# Antibody mutations against an FHA domain-containing protein

The target is an FHA domain-containing protein from Pseudomonadota: MAILAQLVDDVVVSKFDLKPGQLTIGRHPDNDVMIDDISVSGHHAVIEVVSSKYLDGALEFFIVDKGSKNGTFINEQSVNERERLVDGDVVRLAWNKFKLIDDGGNQLASTAHVLQ

The starting antibody Fv, with heavy (HC) and light (LC) chains each numbered sequentially: VH: QVQLVQSGAEVKKPGASVKVSCKASGYTSTASTDNWVRQAPGQGLEWMGWINAEMGKADYAQKVQGRVTMTADTSTSTAYMDLRSLRSDDTAVYYCARTDYNDDTRLMDVWGQGTTVTVSS VL: DIVMTQTPLSLSVTPGQPASISCKSSQSLYLKSGYTYLYWYLQKPGQPPQLLIYEVSKRFSGVPDRFSGSGSGTDFTLKISRVEAEDVGIYYCMQNQNKKRTFGQGTKVEIK

Here is the predicted structure of the unmutated complex.
């Protein structure tokens, strides 16, 4: 089970399921994840979710910057085009932070404690 | 100089299906979303849904959810709207409208000529 | 669904006079980003709709400057400063606050 958790001041405020396919992120309402922030590009980034060829049933994650104005970052490192994401990575689109959580149900329980 | 050319008029009986096509010519789209909008005789515009084949995304208006499927063939630059279980109140002109997807605008700025679908017994 | 309500539904205008069309949304179209996804379309007799205004007040390419849009929140207005014969048709507002687009009922503008 994998999610993208939106963070505000290190607190999870929203969660988005990561299923095989593409998760679109940007300012425009047509995105799967809409960010109401002028600093975010209308079609800012995409998270690609693919089945692993090496681990049956496992998912692999990639983030693709779609030519964003203010950039896409993994753990504060700039993404040029396409980069791999792993469990625990912090993704930032302009000034909006998200965390990738890819584990069993126990990590979701830990996430609930952070919300408190 | 983009043109959207739609398939010809259709006459159908209640319970049948119709598939309307919308072919783009005159440009290479970098990202496109095809909207479908219908207009019953003497009535206003009703948005039916959209498809973005590149992203594998579609969303449909609740009124037609479950009866409509929107698809696209990027190799031919053609979008399709398939409406099933037709009723007399589906009689309308069906328009396709393409969004030229860029950073700060999401415009339905290019429209097809419309396809008349008549559902009668 | 966000309901868009236009008034009036019909308008008969002497050539050269102004026209004003109101569009009210059932919920606020406010966004912190400053973007408001509110559009105006004109459908001339026998033609498909054509885009006039986007983002409340921005004229689409080729649209004469006698057309202007304004408003915020739930209340929006399209004004035609001097109506001409080519402006005859049905005007629609449309919102894209979420993925689901909705149109107003339309305002028919005629020359008196």
């Amino acid at each position: 089970m994998a999610i993208l958790a939106q963070l505000v001041d290190d607190v999870v405020v929203s969660k988005f399921d990561l299923k095989p396919g593409q998760l679109t992120i940007g300012r425009h309402p047509d995105n799967d994840v809409m960010i109401d922030d002028i600093s975010v590009s209308g079609h800012h980034a995409v998270i690609e979710v693919v089945s692993s060829k090496y681990l049956d049933g496992a998912l692999e994650f990639f983030i693709v910057d779609k030519g964003s104005k203010n950039g896409t970052f993994i753990n504060e490192q700039s993404v040029n085009e396409r980069e791999r994401l792993v469990d625990g990575d912090v993704v930032r689109l302009a000034w909006n932070k998200f965390k990738l959580i890819d584990d069993g149900g126990n990590q979701l329980a830990s996430t609930a404690h952070v919300l408190q | 100089q983009v043109q959207l050319v739609q398939s010809g008029a259709e006459v159908k009986k209640p319970g049948a299906s119709v598939k309307v096509s919308c072919k783009a010519s005159g440009y290479t789209s970098t990202a496109s979303t095809d909207n479908w909008v219908r207009q019953a005789p003497g009535q206003g515009l009703e948005w039916m849904g959209w498809i973005n084949a590149e992203m594998g995304k579609a969303d449909y208006a609740q009124k037609v959810q479950g009866r409509v499927t929107m698809t696209a063939d990027t190799s031919t630059s053609t979008a399709y709207m398939d409406l099933r279980s037709l009723r007399s109140d589906d009689t309308a002109v069906y328009y396709c409208a393409r969004t030229d997807y860029n950073d700060d605008t999401r415009l339905m700025d290019v429209w097809g000529q419309g396809t008349t679908v008549t559902v009668s017994s | 669904d966000i309901v868009m309500t236009q008034t009036p539904l019909s308008l008969s205008v002497t050539p050269g006079q102004p026209a004003s069309i109101s569009c009210k949304s059932s919920q606020s179209l406010y966004l912190k980003s400053g973007y408001t996804y509110l559009y105006w379309y004109l459908q001339k007799p026998g033609q498909p709709p054509q885009l006039l205004i986007y983002e409340v007040s921005k004229r689409f390419s080729g649209v004469p400057d006698r057309f202007s849009g304004s408003g915020s929140g739930t209340d929006f207005t399209l004004k035609i400063s001097r109506v001409e014969a080519e402006d005859v048709g049905i005007y629609y507002c449309m919102q894209n606050q979420n993925k689901k687009r909705t149109f107003g009922q339309g305002t028919k503008v005629e020359i008196k």

All structures and binding effects here are computational predictions, not experimental measurements.

## The loops around target His28 and Asp30

What follows from mutating HC glutamate 54 to histidine and LC tyrosine 37 to glutamine?

Prediction: A large predicted loss, so the start remains the parent sequence, the best design so far. There, LC Tyr37 in CDR-L1 lies against target His28 and Pro29, while HC Glu54 in CDR-H2 only grazes target Gln22. The variant cannot be placed reliably. Lost aromatic packing is a plausible cause, though neither mutation is isolated.

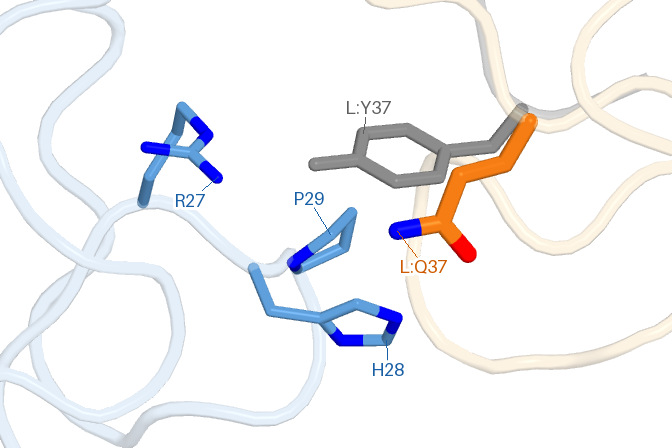
LC tyrosine 37 (gray) to glutamine (orange), overlaid on the parent pose, with target Arg27, His28 and Pro29 (blue). Here and below, any dashes link polar atoms that lie close in one sampled model; only those that persist from model to model count as bonds in the text.

What about HC arginine 106 to threonine with LC asparagine 98 to isoleucine?

Prediction: Predicted binding is essentially unchanged, and neither mutation is kept. In CDR-H3, Thr106 still touches target His28, trading arginine's hydrogen bond to the target Gly42 backbone for bonds to His28 and His43. That exchange may be roughly even. In CDR-L3, Asn98 only brushes the target, and isoleucine finds no lasting contact.

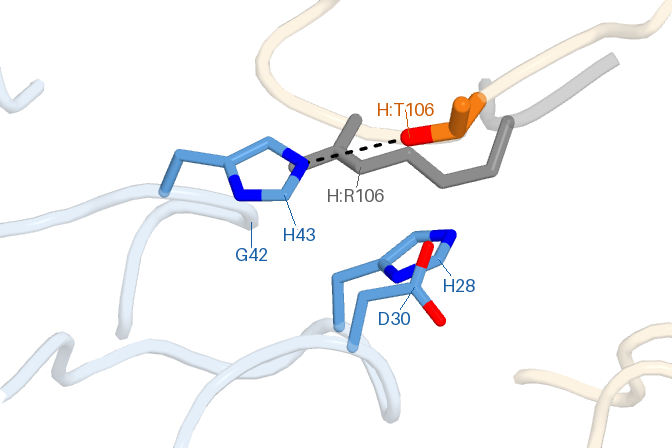
HC arginine 106 to threonine, with target His28, Asp30, Gly42 and His43.

How does LC arginine 101 to asparagine fare?

Prediction: This variant is a much poorer predicted binder and is dropped. LC Arg101 in CDR-L3 forms a salt bridge with target Asp30. Short, neutral asparagine cannot supply that charge pairing, which may be why no dependable binding arrangement emerges.

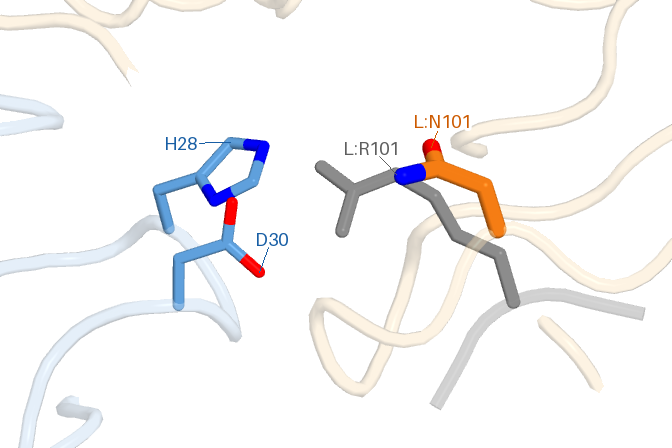
LC arginine 101 to asparagine, overlaid on the parent pose, with target His28 and Asp30.

What does LC lysine 99 to serine do?

Prediction: It brings a predicted loss, so lysine stays. This CDR-L3 residue rests against target Asp30 and pairs with the charge of Asp32. The variant's placement is uncertain, but serine probably lacks the reach and charge that suit this acidic loop.

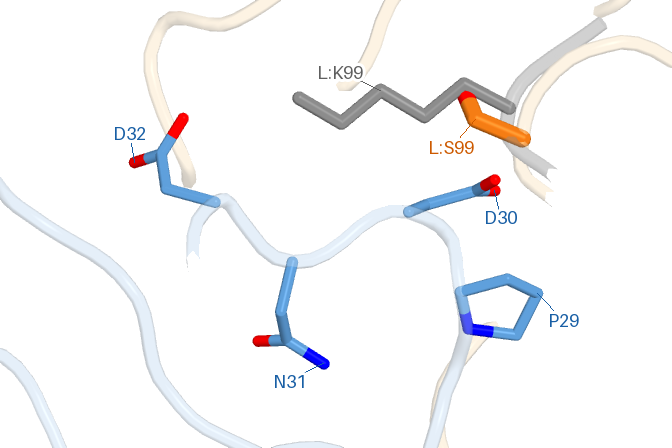
LC lysine 99 to serine, with target Pro29, Asp30, Asn31 and Asp32.

## CDR-L1 tyrosines and the CDR3 loops

What happens with HC aspartate 103 to methionine and LC tyrosine 35 to methionine?

Prediction: The predicted loss is large, and the parent sequence stands. HC Asp103 in CDR-H3 has no stable target contact, whereas LC Tyr35 in CDR-L1 sits against target Arg27 and Ile38. Removing the ring is the likelier cause, but paired mutations and an unreliable modelled complex leave that open.

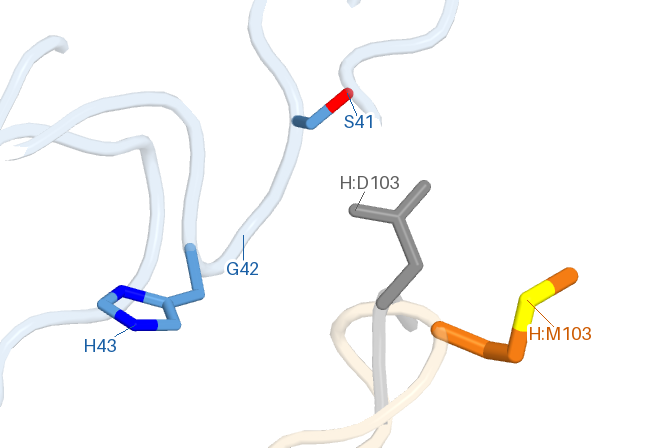
HC aspartate 103 to methionine, overlaid on the parent pose, with target Ser41, Gly42 and His43.

How do LC tyrosine 37 to lysine and LC arginine 101 to glutamine fare together?

Prediction: They make a far poorer predicted binder and are discarded. The variant gives up both the ring against target His28 and Pro29 and the charge facing Asp30, and has no trustworthy placement. Either removal could contribute.

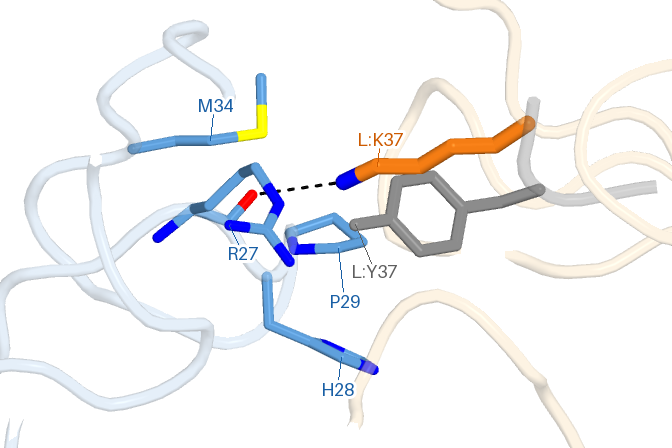
LC tyrosine 37 to lysine, with target Arg27, His28, Pro29 and Met34.

What about LC arginine 101 to serine alone?

Prediction: A large predicted loss leaves arginine in place. As with asparagine, the modelled complex is unreliable. Both single mutations suggest that a small polar group cannot replace the salt bridge to target Asp30.

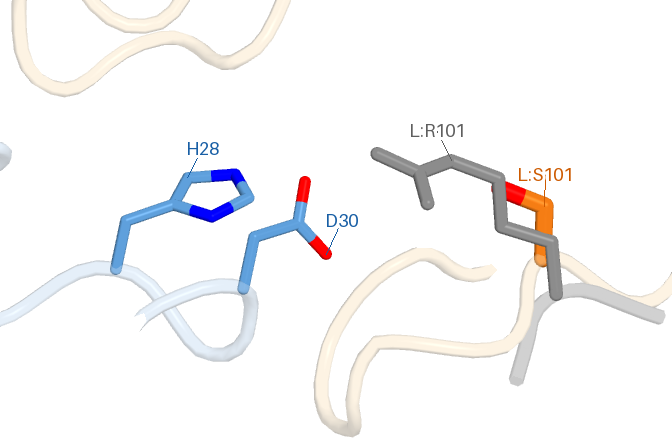
LC arginine 101 to serine, overlaid on the parent pose, with target His28 and Asp30.

And LC tyrosine 37 to isoleucine alone?

Prediction: The variant is a much poorer predicted binder, so tyrosine stays. No convincing bound arrangement emerges. Hydrophobicity alone seems insufficient here: branched isoleucine probably cannot cover target His28 and Pro29 as a flat ring does.

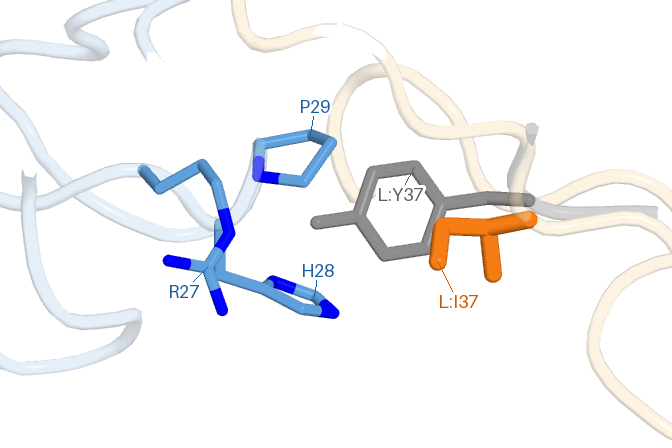
LC tyrosine 37 to isoleucine, overlaid on the parent pose, with target Arg27, His28 and Pro29.

## Target loops from His28 to His43

What comes of HC arginine 106 to tyrosine with LC asparagine 96 to isoleucine?

Prediction: A large predicted gain makes this the new parent sequence. HC Tyr106 preserves the contact with target His28 and the bond to the Gly42 backbone, and adds packing against Gly42 and His43. In CDR-L3, Ile96 exchanges a hydrogen bond to target His28 for contact with Pro29.

Elsewhere, HC Glu54 gains a salt bridge to target Lys66, and LC Lys99 a backbone hydrogen bond to target Pro29. Aromatic and nonpolar surfaces may suit the target's histidine and proline rings, but neither mutation can be credited alone.

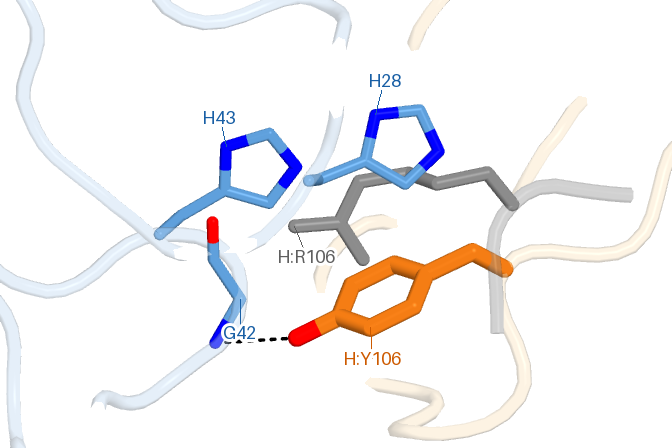
HC arginine 106 to tyrosine, with target His28, Gly42 and His43.

What follows from HC tryptophan 50 to glycine with LC tyrosine 37 to tryptophan?

Prediction: This is a poorer predicted binder and is not kept. HC Trp50 in CDR-H2 leans on target Asp30, a contact glycine loses. LC Trp37 touches target His28 and Pro29, where the parent's tyrosine now touches only Pro29. Losing the HC ring may outweigh that addition, or the larger LC ring may itself fit less well.

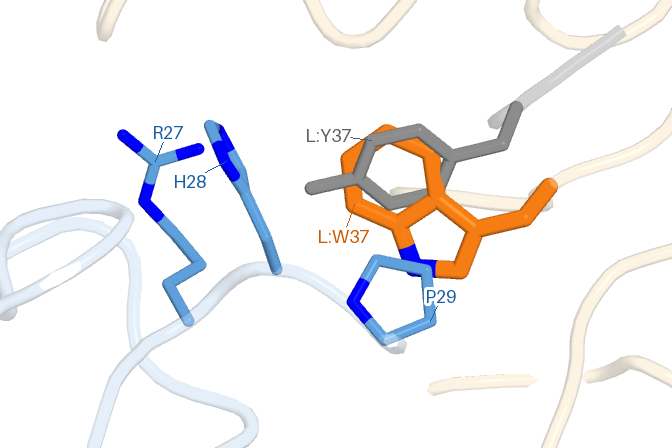
LC tyrosine 37 to tryptophan, with target Arg27, His28 and Pro29.

What does LC serine 33 to arginine do?

Prediction: It causes a large predicted loss, and serine is retained. In CDR-L1, Ser33 nestles against target Asp36 and Asp37, hydrogen bonding to Asp36 through both side chain and backbone. Arginine gains a salt bridge to target Asp37 and a backbone bond to Ile38, but keeps only the backbone bond at Asp36. HC Tyr106 also shifts its contacts from target Gly42 toward Pro29 and Asp30. Serine's close fit apparently matters more than an added charge pair.

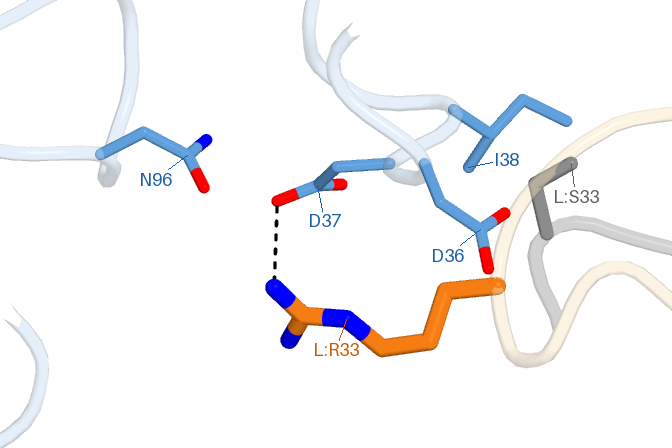
LC serine 33 to arginine, with target Asp36, Asp37 and Ile38.

## CDR-H2 and CDR-H3

How do HC tryptophan 50 to glutamate and HC tyrosine 101 to leucine fare?

Prediction: The pair gives a far poorer predicted binder and is set aside. HC Glu50 replaces ring packing on target Asp30 with a nearby negative charge, probably causing repulsion. In CDR-H3, Leu101 touches target His43 as tyrosine does, although losing this second ring could also matter.

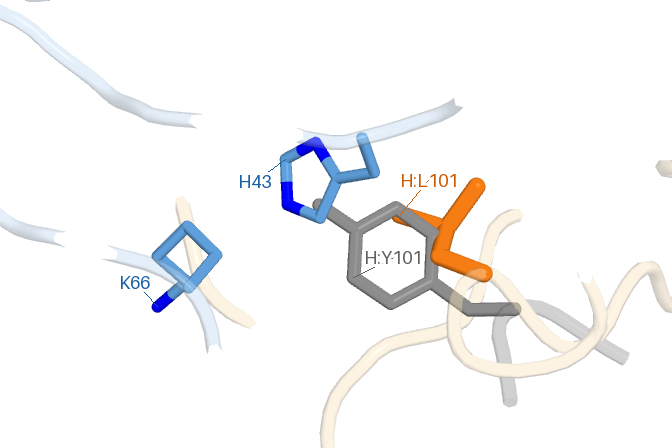
HC tyrosine 101 to leucine, with target His43 and Lys66.

What about HC methionine 55 to tyrosine with HC tyrosine 101 to tryptophan?

Prediction: This variant is a better predicted binder and becomes the parent sequence. In CDR-H2, Met55 touches target Thr24 and His43; tyrosine instead spans the target's strand residues Gln22, Thr24 and Val46 and hydrogen bonds to Lys66. HC Trp101 keeps the target His43 contact and also reaches Asp30. Broader packing may explain the gain, but each mutation's share is unknown.

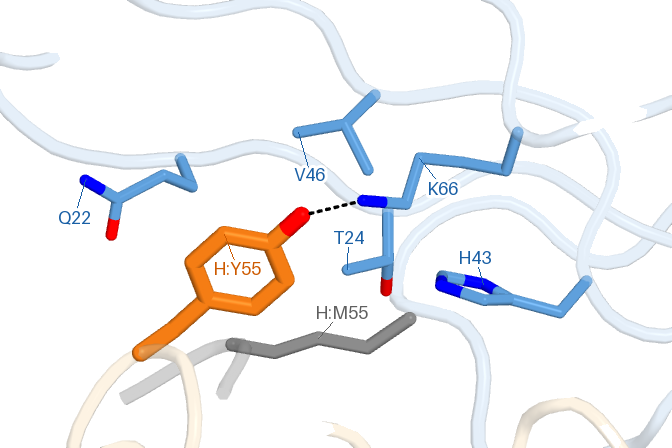
HC methionine 55 to tyrosine, with target Gln22, Thr24, His43, Val46 and Lys66.

What happens with HC tyrosine 55 to leucine?

Prediction: The result is a predicted gain, and leucine is kept. Of tyrosine's contacts it retains only target Thr24. HC Glu54 trades its salt bridge with target Lys66 for a backbone hydrogen bond to Gln22, while HC Lys57 gains packing on target Asp32 and HC Trp101 on target Asn31. The smaller side chain may let its neighbours settle better, but the contacts alone do not explain the result.

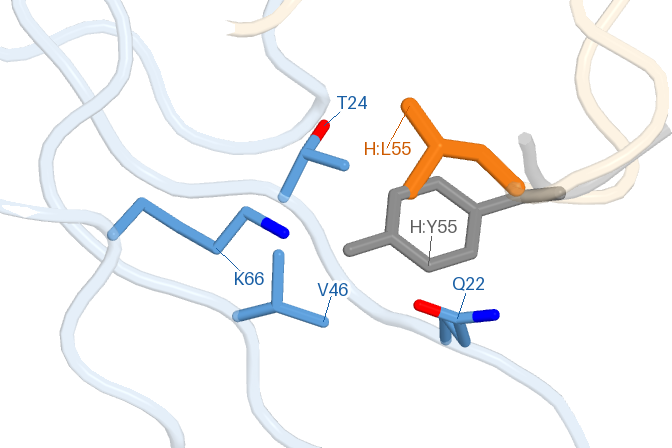
HC tyrosine 55 to leucine, with target Gln22, Thr24, Val46 and Lys66.

## The whole interface

The best design, a far better predicted binder than the start, carries HC Leu55, Trp101 and Tyr106 and LC Ile96: VH: QVQLVQSGAEVKKPGASVKVSCKASGYTSTASTDNWVRQAPGQGLEWMGWINAELGKADYAQKVQGRVTMTADTSTSTAYMDLRSLRSDDTAVYYCARTDWNDDTYLMDVWGQGTTVTVSS VL: DIVMTQTPLSLSVTPGQPASISCKSSQSLYLKSGYTYLYWYLQKPGQPPQLLIYEVSKRFSGVPDRFSGSGSGTDFTLKISRVEAEDVGIYYCMQIQNKKRTFGQGTKVEIK

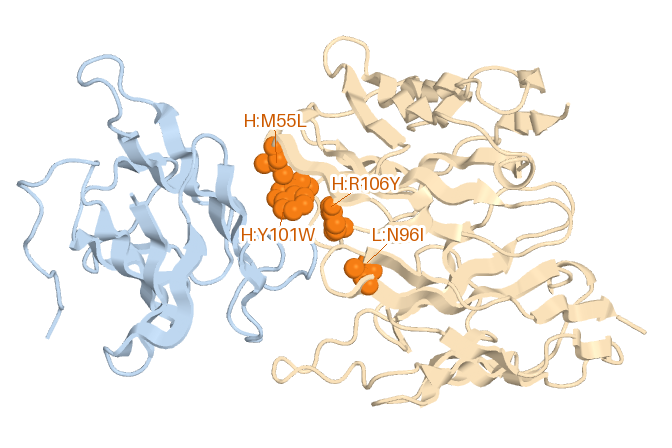
The final complex, with the target pale blue, the binder pale orange and side chains differing from the start as orange spheres.

The predictions favor positive charges facing the target's acidic loop: LC Arg101 at target Asp30, and LC Lys99 and HC Lys57 at target Asp32. Around target Arg27 to Asp30 and His43, they favor aromatic rings at LC 35 and 37 and HC 50, 101 and 106, alongside nonpolar LC Ile96. Of these packing positions, only LC 37 is tested alone. They also favor small, hydrogen-bonding LC Ser33 at target Asp36, and leucine over tyrosine at HC 55, against target Thr24.

For predicted binding, avoid neutralizing LC 99 or 101, removing the LC 37 ring or placing bulky arginine at LC 33. Glycine or an acid at HC 50 is probably unfavorable too.